# Tuning a minibinder against a bacterial enamine/imine deaminase

The target is a bacterial enamine/imine deaminase. Its binding site spans strands, helical turns and loops, with hydrophobic side chains lying among charged ones.

Target sequence: MGYAKREIDCNRVAKSKSPLAQGIMYGDLVFLSGQLGKNPDTGRLEDGTYSQTSRAMENIRQILDSIGLGMEDIIKTTIYMVDMSSIAEVNKAYSDYFQAKLPARSCVGVAELAGGAVVEIEIIAGR

Starting 80-residue minibinder: MKYKRAQQRAIARNAKVDVENYTLEQLEELLKNTPAESYDLADLFAIQIQLLWVFEDKSKKWQELLAEVEKAIAKAEAAQ

Predicted structure:
């Protein structure tokens, strides 16, 4: 028995012009496209690593909330960064979004991110 | 609005209703048989979470059911 793919298109976060779905629900699993630290009210990236990280996590929270999930439902995070020397700053902003169990995590350095972003975060969640 | 999603789920674990995996039609029938106002917070959160999971945000039926449940939640929270 297969599942239909259900597209997430939450209005609480900035829309992407790229050819992507904001997220896909498949069975009990949820796959979100990577989130940048874009402010949904201005459409612009926040200033600096801490603020971009916090905004990316908040954008993820808003998308998950729109489908009845919370941050505790995240199974895996992948963090893409352009400057790994900033990982302590990323970790500080990131850790504020979890209380008990932490998701599995990858954190990797990349040459660059869309729009000149310094951080991008993607997640897989589940019910 | 008094509870974050994690807290709502914790409260919903005490729900008397079992609405996991209900379709929109099953949720509609549930709320026709027992209006949202009749449920306690644990049941309301369980119903709301499943409605959100169904995620038919272009459906007038979905929108109306969600609004009814959210109104009941607000009333129950105000009575605390």
């Amino acid at each position: 028995m297969g599942y239909a793919k259900r597209e997430i298109d939450c209005n609480r976060v900035a829309k992407s012009k790229s050819p992507l779905a904001q997220g896909i629900m498949y069975g009990d699993l949820v796959f979100l496209s990577g989130q940048l630290g874009k402010n949904p009210d201005t459409g612009r990236l926040e200033d600096g690593t801490y603020s971009q990280t916090s905004r990316a996590m908040e954008n993820i929270r808003q998308i998950l909330d729109s489908i009845g999930l919370g941050m505790e439902d995240i199974i895996k995070t992948t963090i893409y960064m352009v400057d790994m020397s900033s990982i302590a700053e990323v970790n500080k902003a990131y850790s504020d979004y979890f209380q008990a169990k932490l998701p599995a995590r990858s954190c990797v350095g990349v040459a660059e991110l869309a729009g000149g972003a310094v951080v991008e975060i993607e997640i897989i969640a589940g019910r | 609005m008094k509870y974050k999603r994690a807290q709502q789920r914790a409260i919903a674990r005490n729900a008397k209703v079992d609405v996991e995996n209900y379709t929109l039609e099953q949720l509609e029938e549930l709320l026709k048989n027992t209006p949202a106002e009749s449920y306690d917070l644990a049941d309301l959160f369980a119903i709301q979470i499943q409605l959100l999971w169904v995620f038919e945000d272009k459906s007038k039926k979905w929108q109306e059911l969600l609004a009814e449940v959210e109104k009941a939640i607000a009333k129950a929270e105000a009575a605390q």

All structures and binding effects described here come from prediction, not measurement. Each round compares a variant with the parent, the best design up to that point.

## Round 1: L52→K

Problem: Is the L52→K variant a stronger binder?

Solution: No, it is predicted to be far weaker. In the parent, L52 on helix 3 rests against target I67 and G68; with lysine, no reliable bound arrangement emerges. A charge probably suits this nonpolar contact poorly. Leucine stays.

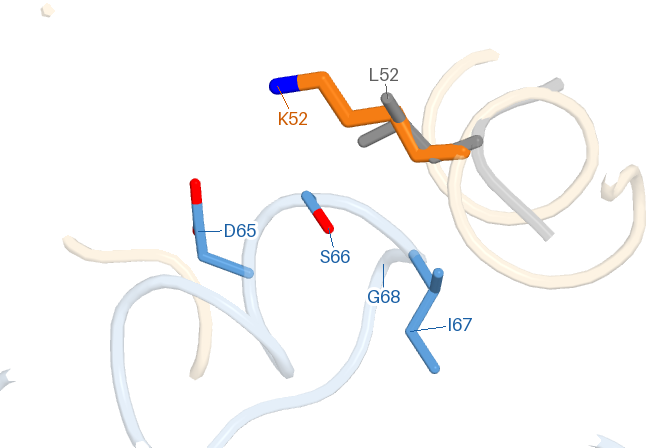
L52→K overlaid on the parent's pose near target D65, S66, I67 and G68, with the old side chain gray, the new one orange and target residues blue. Only one of the repeated predictions is pictured each time, with dashes for its possible hydrogen bonds; the discussion ignores those that don't recur across predictions.

## Round 2: E20→R + Q50→M

Problem: What does E20→R + Q50→M do to affinity for the target?

Solution: It sharply lowers predicted affinity. Binder loop residue E20 grazes target R127, and Q50 on helix 3 hydrogen-bonds to it. The variant cannot be placed with confidence. Charge repulsion or an unsuitable methionine could be responsible, but the two are not separated. Neither is kept.

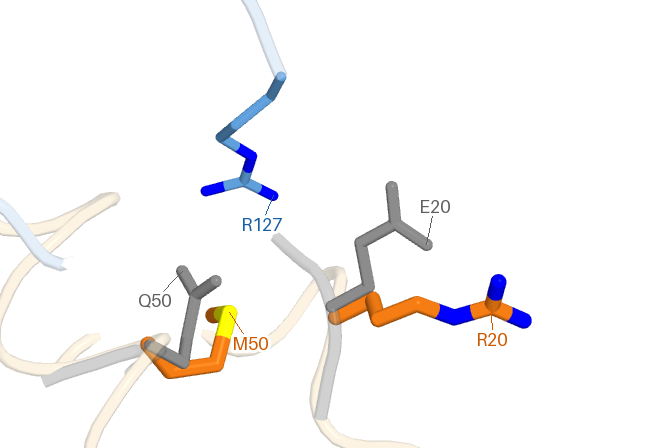
E20→R + Q50→M overlaid on the parent's pose beside target R127.

## Round 3: A6→S + R9→K

Problem: How does A6→S + R9→K rate as a change to binding?

Solution: Beneficial, by prediction. On helix 1, binder R9 forms a salt bridge with target D73 and a hydrogen bond to the G68 backbone. K9 gives up that hydrogen bond but pairs with both target E72 and D73. Binder position 6 only brushes E72 either way, while binder L52 gains contact with target S66. The extra salt bridge may help, though neither mutation is tested alone. Both enter the parent.

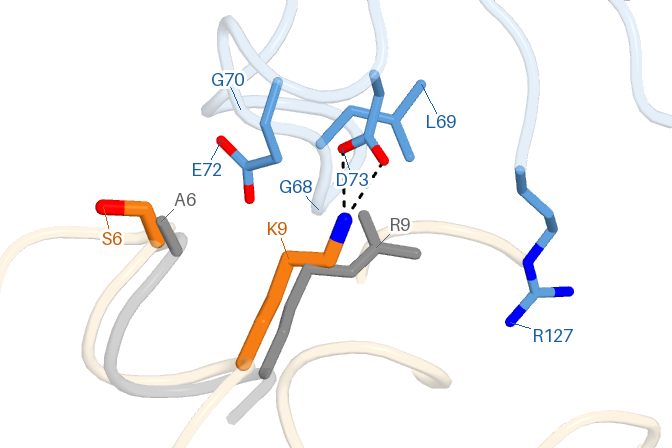
A6→S + R9→K with target G68, E72, D73 and nearby residues.

## Round 4: S6→K + I49→A

Problem: Does S6→K + I49→A make a stronger binder?

Solution: No, modelled binding is weaker. Binder K6 lies more fully against target E72 than serine does. On helix 3, I49 skims target G68, whereas A49 skims I67. Losing isoleucine's bulk may outweigh the added contact, but either mutation could be at fault. The parent stands.

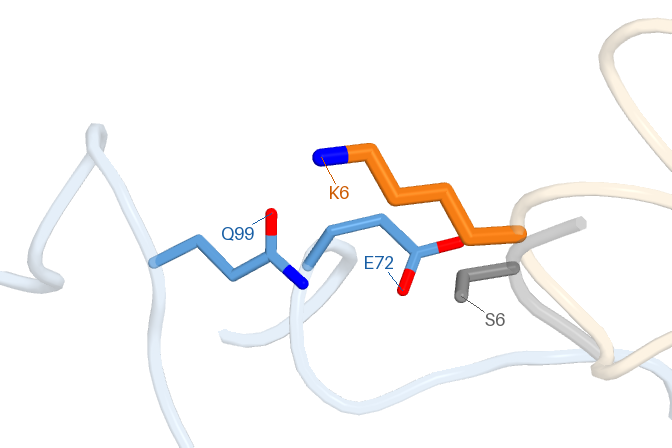
The S6→K mutation with target E72 and Q99.

## Round 5: R5→D

Problem: What does R5→D do to affinity?

Solution: Computed affinity falls steeply. Binder R5, on helix 1, makes a salt bridge with target D65, hydrogen-bonds to its backbone and lies along G68 and L69. The aspartate variant has no dependable docked position, plausibly because a short acid lacks arginine's reach and repels D65. R5 is retained.

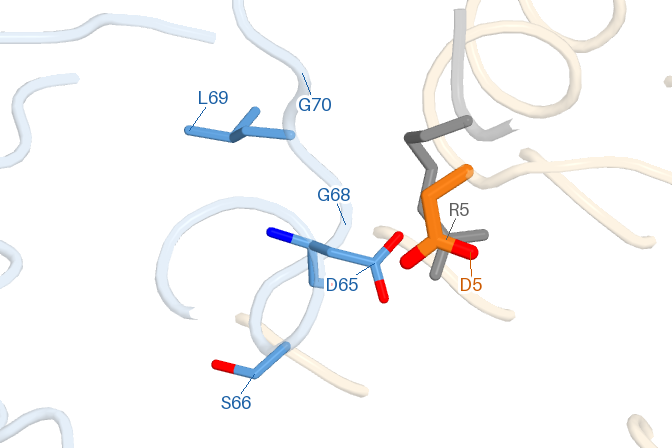
R5→D with target D65, S66, G68, L69 and G70.

## Round 6: I49→S

Problem: How should I49→S be rated for binding?

Solution: Harmful, the prediction suggests. Binder I49 has only glancing contact with target G68, and S49 is similarly marginal at G68 and R127. Elsewhere, binder K9 loses its salt bridge to target E72, and binder L52 its contact with target S66. Isoleucine may help hold neighbouring contacts in position, and it stays.

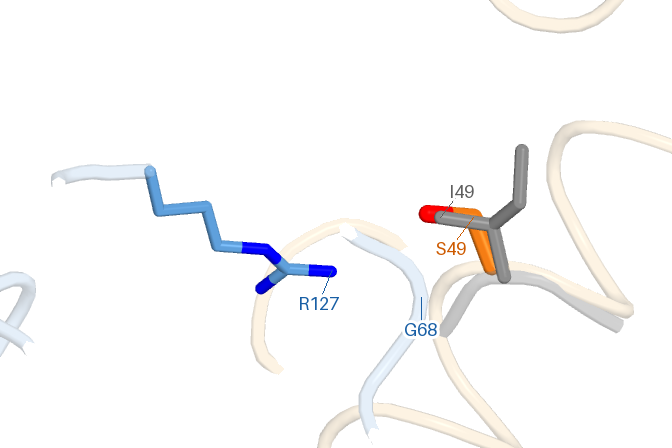
I49→S with target G68 and R127.

## Round 7: K9→Y

Problem: Is the K9→Y variant a stronger binder?

Solution: No, it is expected to bind much more weakly. Binder K9 pairs with target E72 and D73, and with tyrosine no convincing complex forms. A neutral ring cannot make those salt bridges, which likely explains the loss. The parent keeps lysine.

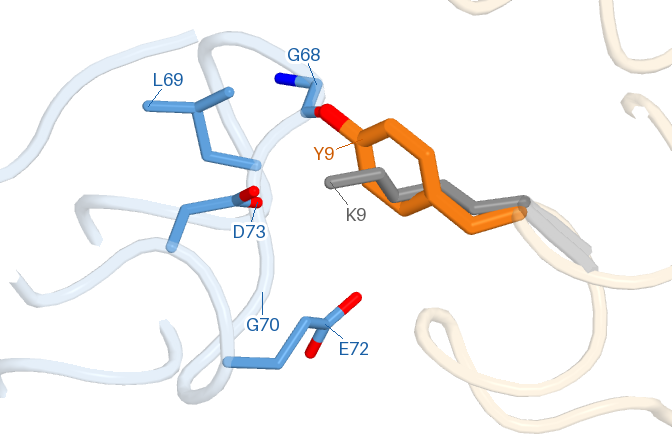
K9→Y overlaid on the parent's pose near target G68, L69, G70, E72 and D73.

## Round 8: W53→E

Problem: What happens to affinity with W53→E?

Solution: It drops greatly in the prediction. W53, on helix 3, nestles among target M25, D28, V30, L69 and R127, while its backbone hydrogen-bonds to target R6. The glutamate variant finds no trustworthy fit, presumably because a broad ring gives way to a charge in a partly hydrophobic pocket. Tryptophan remains.

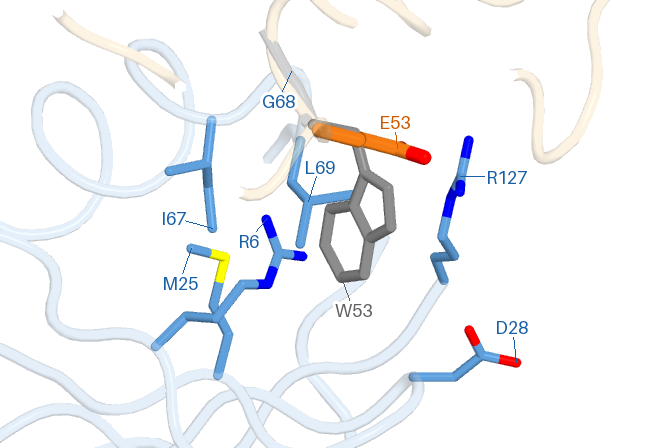
W53→E overlaid on the parent's pose, with target residues including R6, M25, D28, L69 and R127.

## Round 9: R5→L + L52→W

Problem: How does R5→L + L52→W rate for binding?

Solution: Very harmful, as modelled, with no reliable placement on the target. Leucine cannot reproduce binder R5's polar bonds to target D65, and tryptophan may be too large where binder L52 meets target S66, I67 and G68. This round alone cannot divide the blame. Both are dropped.

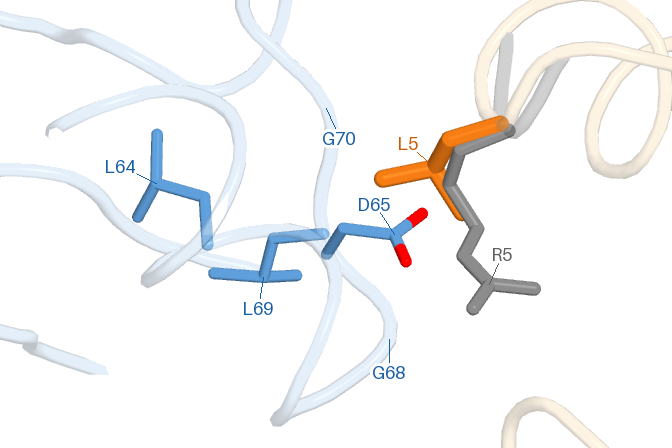
The R5→L mutation overlaid on the parent's pose near target L64, D65, G68, L69 and G70.

## Round 10: R5→L

Problem: Does R5→L alone give a stronger binder?

Solution: No, predicted binding is weaker. Binder L5 still touches target D65, G68 and L69, but arginine's salt bridge and hydrogen bond are gone, probably the main cost. Binder F55 also loses contact with target I8. The setback is milder than in round 9, suggesting that L52→W adds harm there. R5 stays.

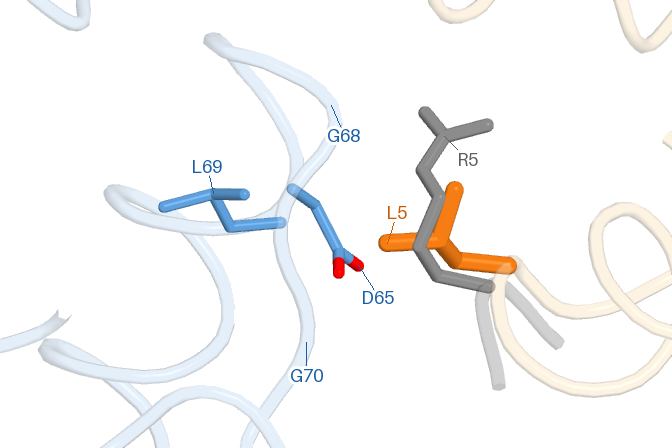
R5→L with target D65, G68, L69 and G70.

## Round 11: Q50→E

Problem: What does Q50→E do to affinity?

Solution: It lowers computed affinity severely. Binder Q50 hydrogen-bonds to target R127, so glutamate might seem a natural salt-bridge partner, yet the variant has no well-defined binding mode. The contacts do not explain why. The parent is unchanged.

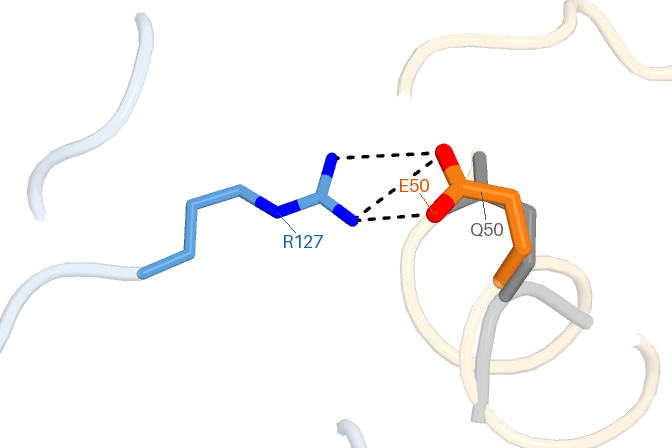
Q50→E beside target R127.

## Round 12: K4→D

Problem: How does K4→D rate as a change to binding?

Solution: Beneficial, according to the prediction. Neither residue at this binder loop position contacts the target steadily, but binder S6 gains a hydrogen bond to target E72. The effect seems indirect: aspartate often stabilises the start of a helix and may do so for helix 1. D4 is carried forward.

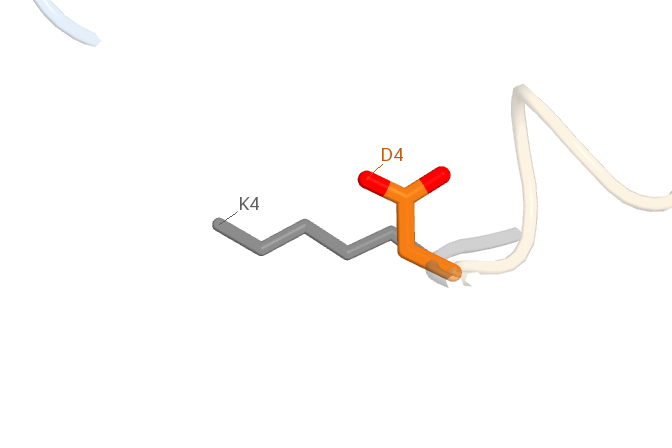
K4→D, with no target residue near enough to be drawn.

## Round 13: I49→E + L66→M

Problem: Is the I49→E + L66→M variant a stronger binder?

Solution: No, it is modelled as far weaker. Binder I49 grazes target I67 and G68, while E49 presses against G68. Binder position 66, on helix 4, has no lasting target contact either way, and binder F55 loses its contact with target M25. An acid against the target backbone may be unfavorable, though the methionine cannot be ruled out. Neither is adopted.

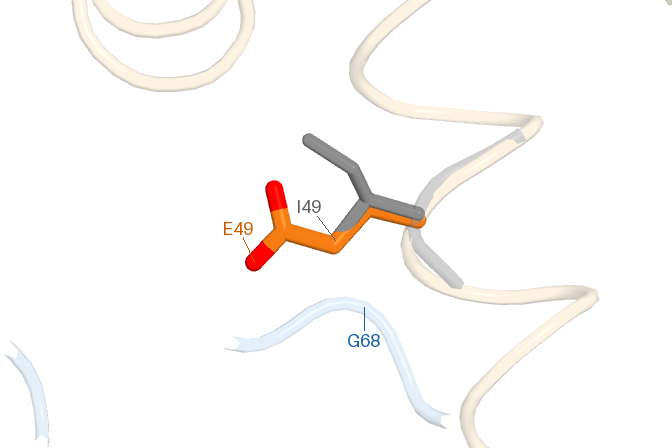
The I49→E mutation beside target G68.

## Round 14: K58→T

Problem: What does K58→T do to affinity?

Solution: Predicted affinity falls a long way. This binder loop position makes no consistent target contact before or after, and binder I49 even settles onto target G68. The contacts leave the loss unexplained. K58 stays.

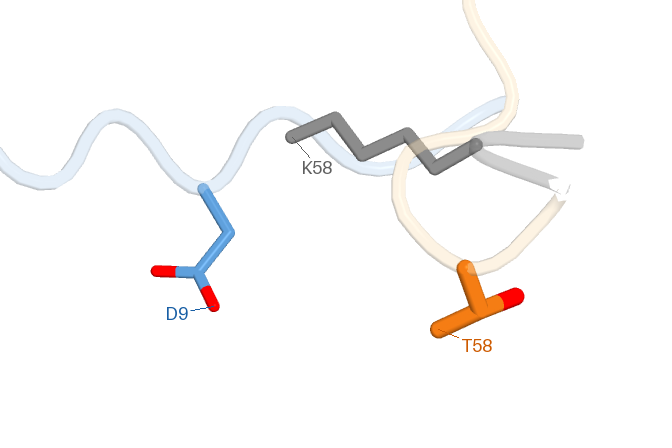
K58→T near target D9.

## Round 15: Q50→R

Problem: How should Q50→R be rated for binding?

Solution: Roughly neutral, as computed. Binder Q50's hydrogen bond to target R127 gives way to two positive charges close together. Meanwhile binder R5 gains contact with target G70, and binder V54 a backbone hydrogen bond to target R6. These may offset the repulsion. The parent keeps Q50.

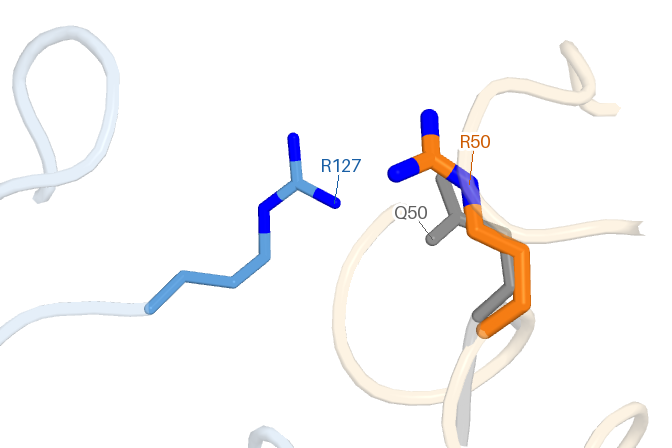
Q50→R beside target R127.

## Round 16: R5→M

Problem: Does R5→M make a stronger binder?

Solution: No, a much weaker one is predicted. Like leucine, binder M5 touches target D65, G68 and L69 without arginine's polar bonds, and binder F55 slips off target M25. New hydrogen bonds, from binder V54's backbone to target R6 and binder K58 to the target D9 backbone, do not compensate. The bonds to D65 again appear important, though why methionine costs more than leucine is unclear. Arginine remains.

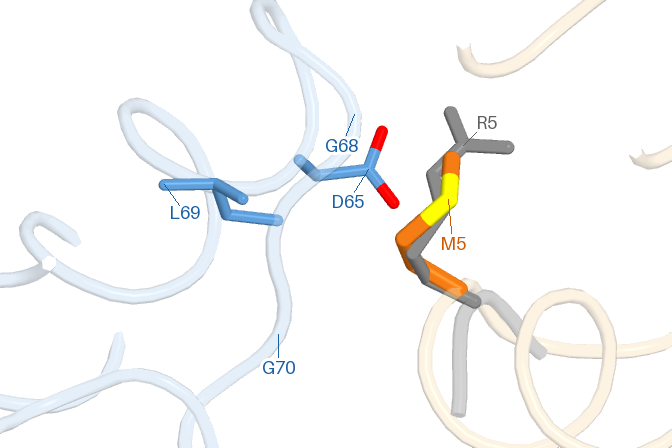
R5→M with target D65, G68, L69 and G70.

## Round 17: Q50→S

Problem: What does Q50→S do to affinity?

Solution: Nothing meaningful; expected affinity holds steady. The shorter serine loses glutamine's hydrogen bond to target R127, but binder E20 gains a salt bridge and binder N21 a hydrogen bond to that arginine. Binder V54 adds a backbone hydrogen bond to target R6. Other residues apparently cover the loss, and the parent stands.

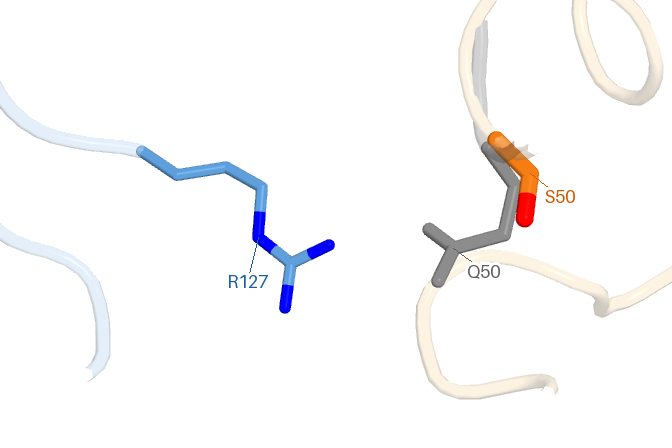
Q50→S beside target R127.

## Round 18: F55→Y

Problem: How does F55→Y rate as a change to binding?

Solution: Beneficial, as modelled. Binder F55, in the loop after helix 3, lies against target E7, I8, M25 and I67. Tyrosine keeps the hydrophobic contacts, leaves E7 and hydrogen-bonds to the target D9 backbone. Hydrogen bonds also appear between binder N21 and target R127, and between binder V54's backbone and target R6. The hydroxyl likely adds a polar anchor while the ring preserves packing. Y55 is kept.

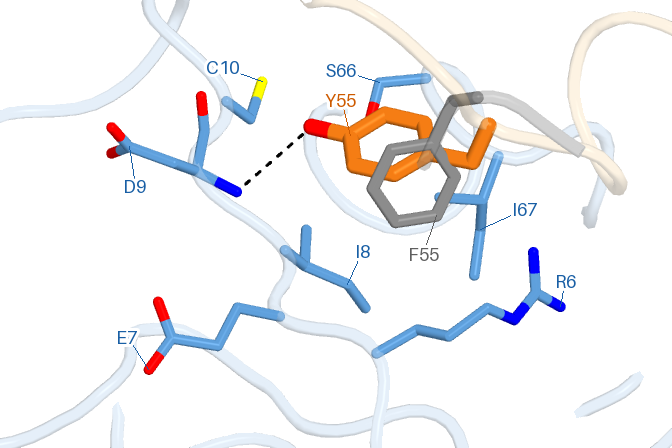
F55→Y with target residues including R6, E7, I8, D9 and I67.

## The best design and what the target wants

The best design carries K4→D + A6→S + R9→K + F55→Y. It is predicted to bind far better than the start, with a confidently modelled interface.

Final sequence: MKYDRSQQKAIARNAKVDVENYTLEQLEELLKNTPAESYDLADLFAIQIQLLWVYEDKSKKWQELLAEVEKAIAKAEAAQ

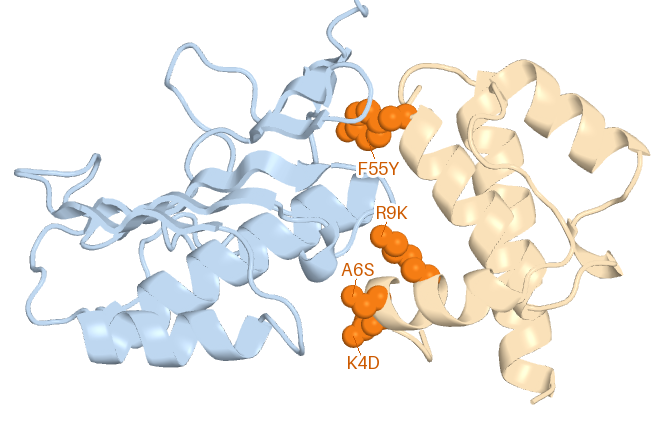
The final complex, with the target pale blue, the binder pale orange and side chains that differ from the start as orange spheres.

On binder helix 1, the predictions favor positive side chains facing the target's acids: arginine at 5 for D65, and lysine at 9 for E72 and D73. Binder S6 adds a hydrogen bond to E72, apparently helped by aspartate at 4.

On helix 3 and the following loop, they favor hydrophobic packing with hydrogen bonds at its edge. Binder I49 and L52 meet the target around G68, and binder W53 sits among target M25, V30 and L69. The backbones of W53 and V54 hold target R6, while binder Y55 covers target I8, M25 and I67 and reaches the D9 backbone. Binder N21 and Q50 engage target R127, although serine or arginine at 50 does about as well.

The predictions disfavor acidic or nonpolar replacements at binder position 5, tyrosine at 9, serine at 49, lysine and probably tryptophan at 52, and glutamate at 50 or 53. They also favor keeping lysine over threonine at 58, despite its lack of a steady target contact.